Engineer: The target is the probable 3-mercaptopyruvate sulfurtransferase Tum1 of Schizosaccharomyces pombe: MFSVGKKISFILPIKGVLQKLKDNAQKTVLLDATWYLPTDTKNGKKEYLESRLPGAQYFDIDEAKDHKNPLPHMLPPADEFASYVGKLGIDRNTNVIIYDRKGFFSSPRVFWTFKVFGHEHVFLFPNAFNAWKTEGLELETGEPRTPKPVVYEGAKLNKDLVASFDDIVKVIESPDAAGVHIVDARAHERFLGNVPESRPGLASGHIPTSINIPFTETTAAGITAPKPEEDLEKVFSSHGLTDKSVPIITSCGSGVTASVLFAALKECGFKDVRVYDESWSGYGKRANEDSSLLATGP

The starting design is an 81-residue minibinder: SPEEVEKYIIMAKWLFYNAEEYLEEGQYDRALEQVNLALKYAHRAHELSKKYGHTDLAEEAKRLIEEIEKLLQEIEDAMQS

Computed backbone of the complex, before any changes:
């Protein structure tokens, strides 16, 4: 049956995951991107080593980063990204299906990272462990596979998916002429400037002109899955985001939850969405030194 | 339903592939775990396909069981060497 206007979703329910495995089993990698806040007692790598979806590899966002940059989770250079994923058995033609144990928390950051370096065959699998169990499928335990390394060719940073500090400054200097929405995924009290940031030297507040949409507004059952598309559209329209052609830059503390908004916006058909990779970790330091960069309150 | 049968066939094939990789890496206990689970799913697919009258899927599941049993034997042989 032909369905006019049917969009292609990169967010896969378990039936979609099974279809990918059916179509291209040897060209598909399941990727565990589980990551926890530093204040959490859990450790994603440790959990992966104990159990995982069958054959899954682990993507460590704290290892696959720019090690020369003191800011957390900054994108690695393209050649280092290529080397990293190649060791996981991922080449340019590999279907990559990404999950995290919290459901829909850190996996969007890894999804965005693949998109940034031009990997188009990349998908998200929210609520993976519950879906797996509900279908009567067992987890893999014991020592994980050591995949055969492959060469990843053609990794190249796509500037259309990444915003720089200079991009932010251009928006706040000419907000009406820019026509760009900056959307902050942080908790409301951090946006308002009502609580100190956990890292020293960061101002409390937000980027002038920015809109606050805490990322939890886009998720269901805590953070286990994104809301359905029609509910996501209501969330975004309630914040004035209705024109799918208007450029959007997402930000947060360090780029992890900004990527949750990135994925939710793309699912709703927003055409031009970038993540501000530095987020508050970089911006807040500058705003502490230059009050013209800082806003507080509603 | 045919979708439920196909689910188990897909998973059996995926686990078969994983078991082959573990065997190649010399991780025999892990290979044995994966191949036994693959066999469990392939048998489940075969039983369901017969229950629902899906002749083509039943034959596919039967062939898959035979392939998995061969791999199981290879793993067991490797564990004795």
């Amino acid at each position: 049956m032909f369905s006019v206007g049917k969009k292609i979703s990169f967010i896969l329910p378990i039936k979609g995951v099974l279809q990918k495995l059916k179509d291209n089993a040897q060209k598909t990698v399941l990727l565990d991107a589980t990551w926890y806040l530093p204040t959490d007692t859990k450790n994603g790598k440790k959990e992966y080593l104990e159990s995982r979806l069958p054959g899954a590899q682990y993507f460590d966002i704290d290892e696959a980063k720019d090690h020369k940059n003191p800011l957390p989770h900054m994108l690695p250079p393209a050649d280092e990204f290529a080397s990293y994923v190649g060791k996981l058995g991922i080449d340019r033609n590999t279907n990559v299906i990404i999950y995290d144990r919290k459901g829909f928390f850190s996996s969007p950051r890894v999804f965005w990272t693949f998109k940034v370096f031009g990997h188009e065959h990349v998908f998200l699998f929210p609520n993976a462990f519950n879906a797996w169990k509900t279908e009567g499928l067992e987890l893999e335990t014991g020592e994980p596979r050591t995949p055969k390394p492959v060469v990843y060719e053609g990794a190249k940073l796509n500037k259309d998916l990444v915003a720089s500090f200079d991009d932010i400054v251009k928006v706040i200097e000419s907000p009406d002429a820019a026509g760009v929405h900056i959307v902050d995924a942080r908790a409301h009290e951090r946006f308002l400037g009502n609580v100190p940031e956990s890292r020293p030297g960061l101002a409390s507040g937000h980027i002038p002109t920015s809109i606050n949409i805490p990322f939890t507004e886009t998720t269901a059952a805590g953070i286990t899955a994104p809301k359905p598309e029609e509910d996501l559209e209501k969330v975004f329209s309630s914040h004035g985001l209705t024109d799918k052609s208007v450029p959007i830059i997402t930000s947060c503390g360090s780029g992890v939850t900004a990527s949750v908004l990135f994925a939710a916006l793309k699912e709703c058909g927003f055409k031009d969405v970038r993540v501000y990779d530095e987020s508050w970790s970089g911006y807040g330091k500058r705003a502490n030194e230059d009050s013209s960069l800082l806003a507080t309150g509603p | 339903s045919p979708e439920e049968v196909e689910k188990y066939i897909i998973m059996a094939k995926w686990l078969f592939y994983n078991a082959e990789e573990y065997l190649e890496e010399g991780q025999y206990d892990r290979a044995l775990e994966q191949v036994n689970l693959a066999l469990k799913y392939a048998h489940r697919a075969h039983e369901l396909s017969k229950k629902y009258g899906h002749t083509d899927l039943a034959e596919e599941a039967k062939r898959l069981i035979e392939e998995i049993e061969k791999l199981l034997q290879e793993i067991e042989d490797a564990m004795q060497s």

Where do they meet?

Analyst: The binder's first helix lays I10, M11, W14 and L15 across a hydrophobic patch formed by target L18, L21, L30, P54, W132 and L137. Its second helix follows a target loop carrying the acidic E138 and E140. All structures and binding changes here are computed, with no measurement to confirm them.

Engineer: The first round is Q27R, at a binder loop position that only grazes target residues E143 to T146. Suppose it is introduced. What happens to binding?

Analyst: It is predicted to weaken. The arginine makes a salt bridge with target E143 and hydrogen bonds to the backbone of E143 and P144, so the contacts don't explain the loss. The starting design remains the current lead.

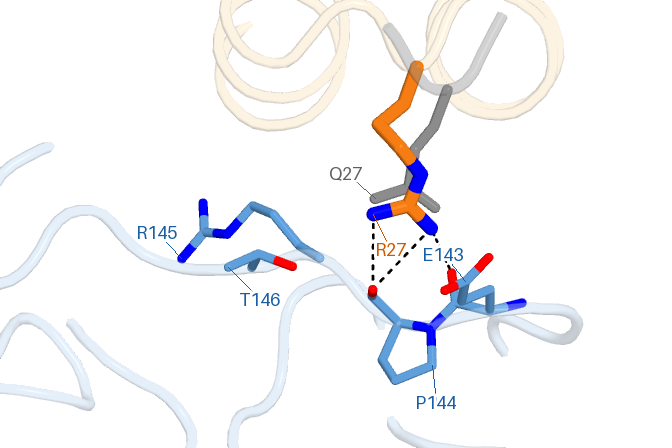
Q27R beside target E143, P144, R145 and T146, with the old side chain gray, the new one orange and target residues blue. Throughout, dashed lines are the polar contacts of just the one model drawn; the text goes by what most predictions agree on, which may be fewer bonds.

Engineer: Binder L37, in helix 2, rests against target E138. Is it true that L37H would impair recognition?

Analyst: True, predicted recognition suffers. Histidine hardly reaches E138, and binder M11 and L15 lose contact with target L18 and P54, respectively. Leucine's nonpolar shape may fit better along this loop, and it stays.

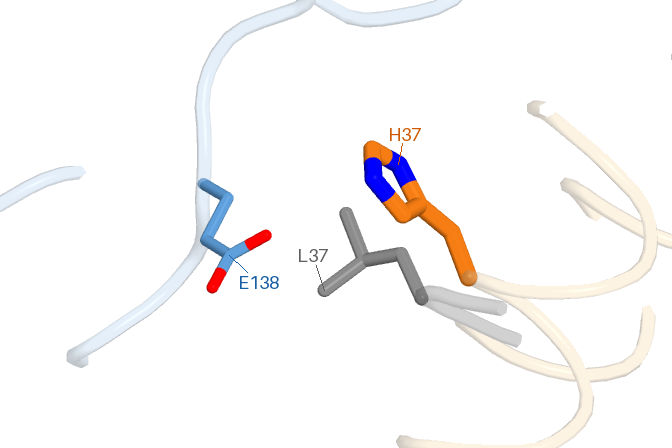
L37H shown with target E138.

Engineer: Binder R30, also in helix 2, touches target G142. Can R30V be regarded as beneficial?

Analyst: Yes, the predicted benefit is large, and it enters the current lead. Valine packs against target R145, while binder Q27 and E33 gain hydrogen bonds to the loop's backbone. Removing a long, positive side chain near R145 plausibly lets the helix settle against the loop.

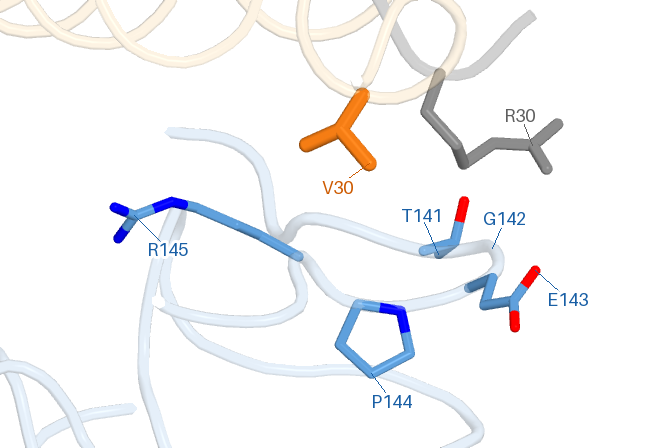
R30V alongside target residues T141 to R145.

Engineer: Binder L15, in helix 1, sits against target P54. Give me a call on L15I: keep, cut or indifferent?

Analyst: Cut; modelled binding worsens. Isoleucine still touches P54, but neighboring binder W14 trades its packing there for other contacts. Branching next to the backbone may disturb how the two side chains share the proline.

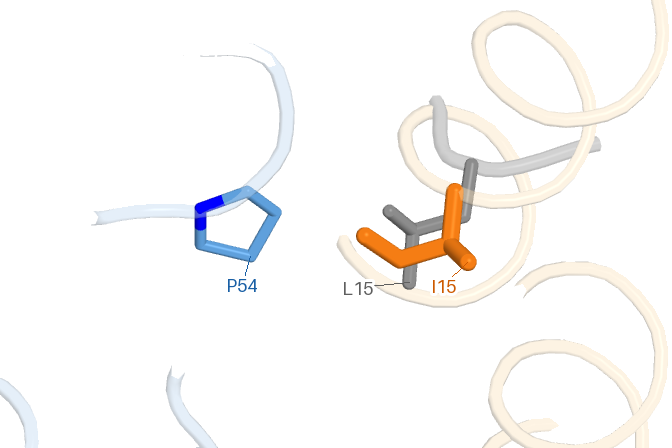
L15I shown with target P54.

Engineer: Would L15W, at that same contact with P54, count as affinity-maturing?

Analyst: No, it probably erodes predicted affinity, though the call is uncertain. Tryptophan reaches target E138, L139 and E140 as well as P54, but the binder shifts and its M11 loses target L18. The ring may be too bulky, so leucine stays.

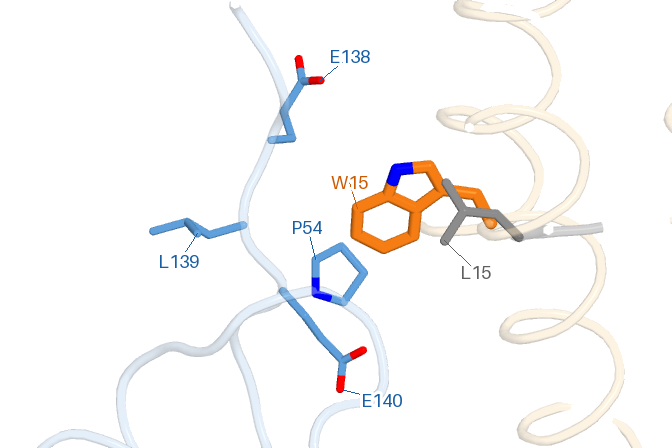
L15W with target P54, E138, L139 and E140.

Engineer: Binder Y41, in helix 2, lies against target L137 and hydrogen bonds to the backbone of E138. How is binding affected by Y41I?

Analyst: Very negatively, by prediction, so the mutation is dropped. The variant cannot be placed reliably, which leaves its contacts unknown. Isoleucine lacks both the ring and the hydroxyl, so it presumably cannot anchor the helix as tyrosine does.

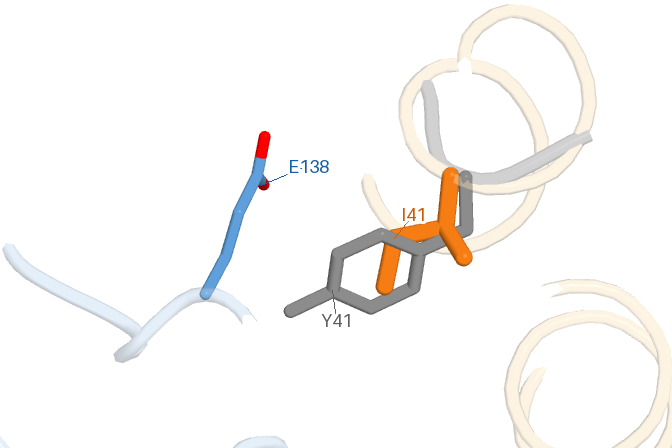
Y41I near target E138, with the old binder overlaid on the new pose.

Engineer: Binder E33, in helix 2, hydrogen bonds to the backbone of target T141 and sits close to target E140. Suppose we introduce E33H. What happens?

Analyst: Binding is expected to improve, and E33H joins R30V in the current lead. Histidine packs against E140. Relieving the repulsion between two carboxylates probably outweighs the lost hydrogen bond.

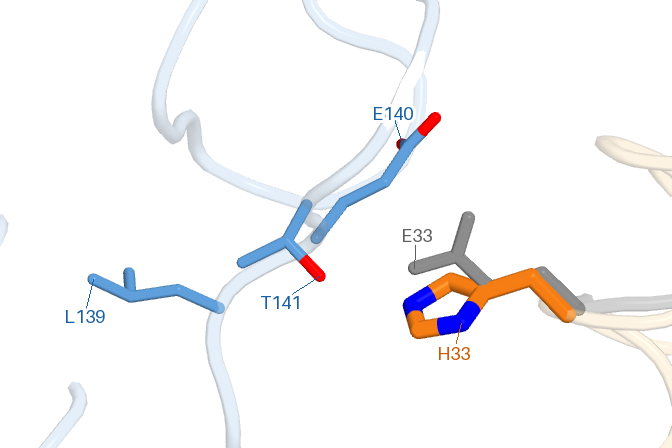
E33H with target L139, E140 and T141.

Engineer: Next door, binder Q34 hydrogen bonds to target E140. Q34M would impair recognition: true or false?

Analyst: True, and the computed loss is large. Methionine touches target P54 instead, and the bond to E140 is gone. That likely leaves the carboxylate short of a polar partner.

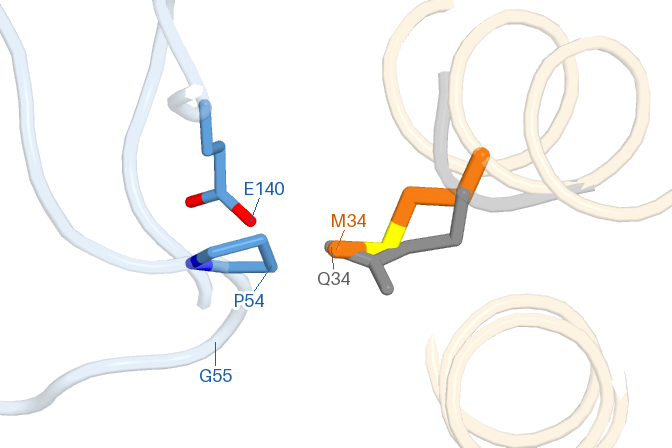
Q34M with target P54, G55 and E140.

Engineer: The current lead still has Q34 bonded to target E140, then. Can Q34L be regarded as beneficial?

Analyst: No, it is predicted to be strongly detrimental. Leucine only brushes E140, the binder moves, and its W14 comes off target P54. Leucine is near glutamine in size, which suggests that the amide is what matters.

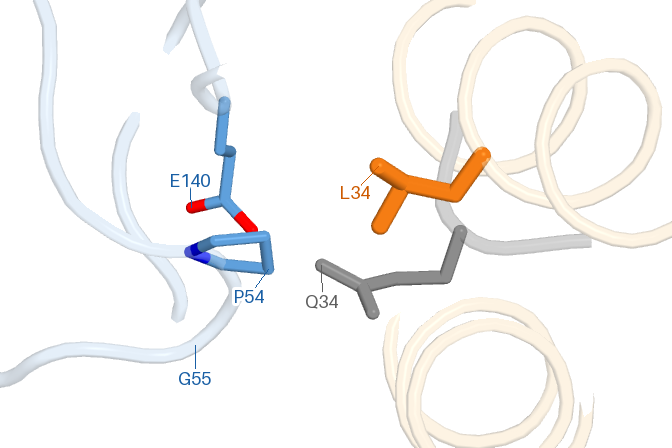
Q34L with target P54, G55 and E140.

Engineer: And your call on Q34I, replacing the same partner of target E140: keep, cut or indifferent?

Analyst: Cut; predicted binding worsens. Isoleucine makes only a glancing contact with target G55, and the binder shifts. None of these three side chains can donate a hydrogen bond, a plausible common cause. Glutamine stays.

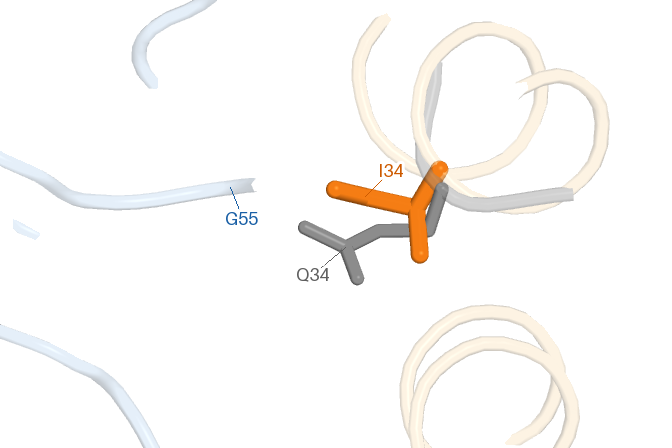
Q34I near target G55, with the old binder overlaid on the new pose.

Engineer: Binder M11, in helix 1, nestles among target L18, W132 and L137. Would M11I be an affinity-maturing mutation?

Analyst: Yes, predicted affinity rises, and the current lead takes it on. Isoleucine touches the same three residues, but the binder repositions. Its Y8 gains hydrogen bonds to the backbone of target G136 and E138, and its W14 to that of target T28, while some other contacts go. A shorter, stiffer side chain may allow a better seating.

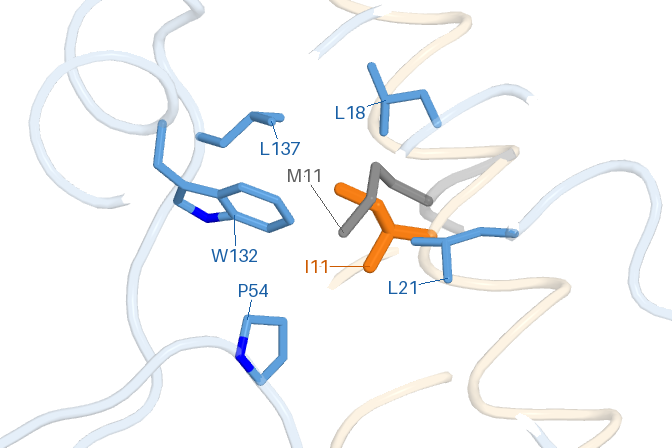
M11I among target L18, L21, P54, W132 and L137.

Engineer: In this lead, binder L37 rests against target E140. How is binding affected by L37H in this round?

Analyst: Negatively, with a large predicted drop. Histidine still touches E140, but binder Y8 and N18 lose their bonds to the backbone of target E138 and T28. As before, the polar ring seems to unsettle contacts elsewhere, so leucine is retained.

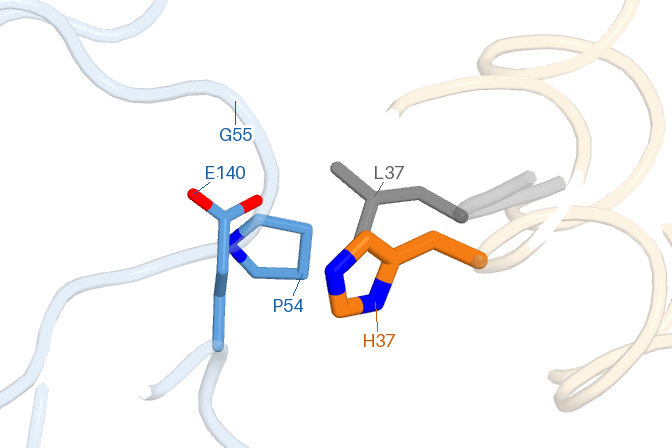
L37H with target P54, G55 and E140.

Engineer: Binder L15 still meets target P54. Suppose L15V goes in. What happens to binding?

Analyst: It is expected to weaken sharply, so L15 stays. Valine keeps the proline contact, but the binder moves and the backbone bonds gained with M11I disappear. Taken with isoleucine and tryptophan, this suggests that the position depends on leucine's particular shape.

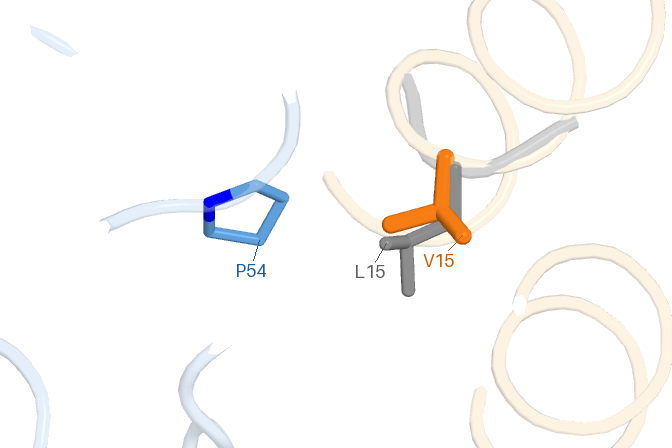
L15V near target P54, with the old binder overlaid on the new pose.

Engineer: Binder Y22, late in helix 1, now lies against target K27 and P147. Y22D would impair recognition. True?

Analyst: True, modelled recognition declines. Aspartate forms a salt bridge with target R145, but the binder shifts and its Y8 loses the bond to target E138. The new charge pair probably cannot repay the lost aromatic packing.

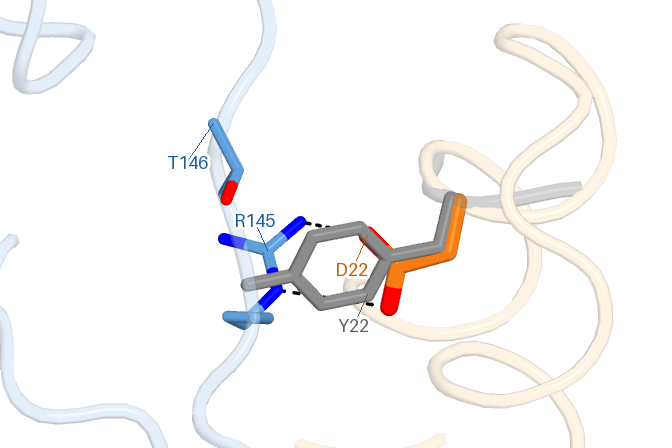
Y22D near target R145 and T146, with the old binder overlaid on the new pose.

Engineer: Which design ranks highest overall?

Analyst: The one carrying M11I, R30V and E33H. It is predicted to bind far better than the start, with a confidently modelled interface: SPEEVEKYIIIAKWLFYNAEEYLEEGQYDVALHQVNLALKYAHRAHELSKKYGHTDLAEEAKRLIEEIEKLLQEIEDAMQS

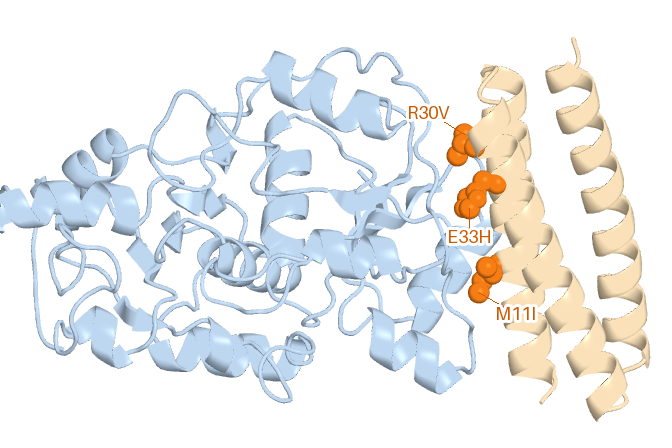
The whole final complex, with the target pale blue, the binder pale orange and the side chains changed by M11I, R30V and E33H as orange spheres.

Engineer: What does this target want from a binder?

Analyst: On helix 1, the predictions favor closely fitted nonpolar side chains over the hydrophobic patch: isoleucine at 11 and leucine at 15, alongside I10 and W14, which are supported by contacts alone. Tyrosine is preferred to aspartate at 22.

On helix 2, they favor a small nonpolar valine at 30, histidine at 33 and glutamine at 34 as polar neighbors for target E140, leucine at 37, and tyrosine at 41 to bond with the backbone of target E138.

They argue against arginine at binder 27 or 30, an acid at 33, hydrophobic replacements at 34, histidine at 37 and reshaping 15. An added salt bridge or wider contact is not enough on its own to improve predicted binding.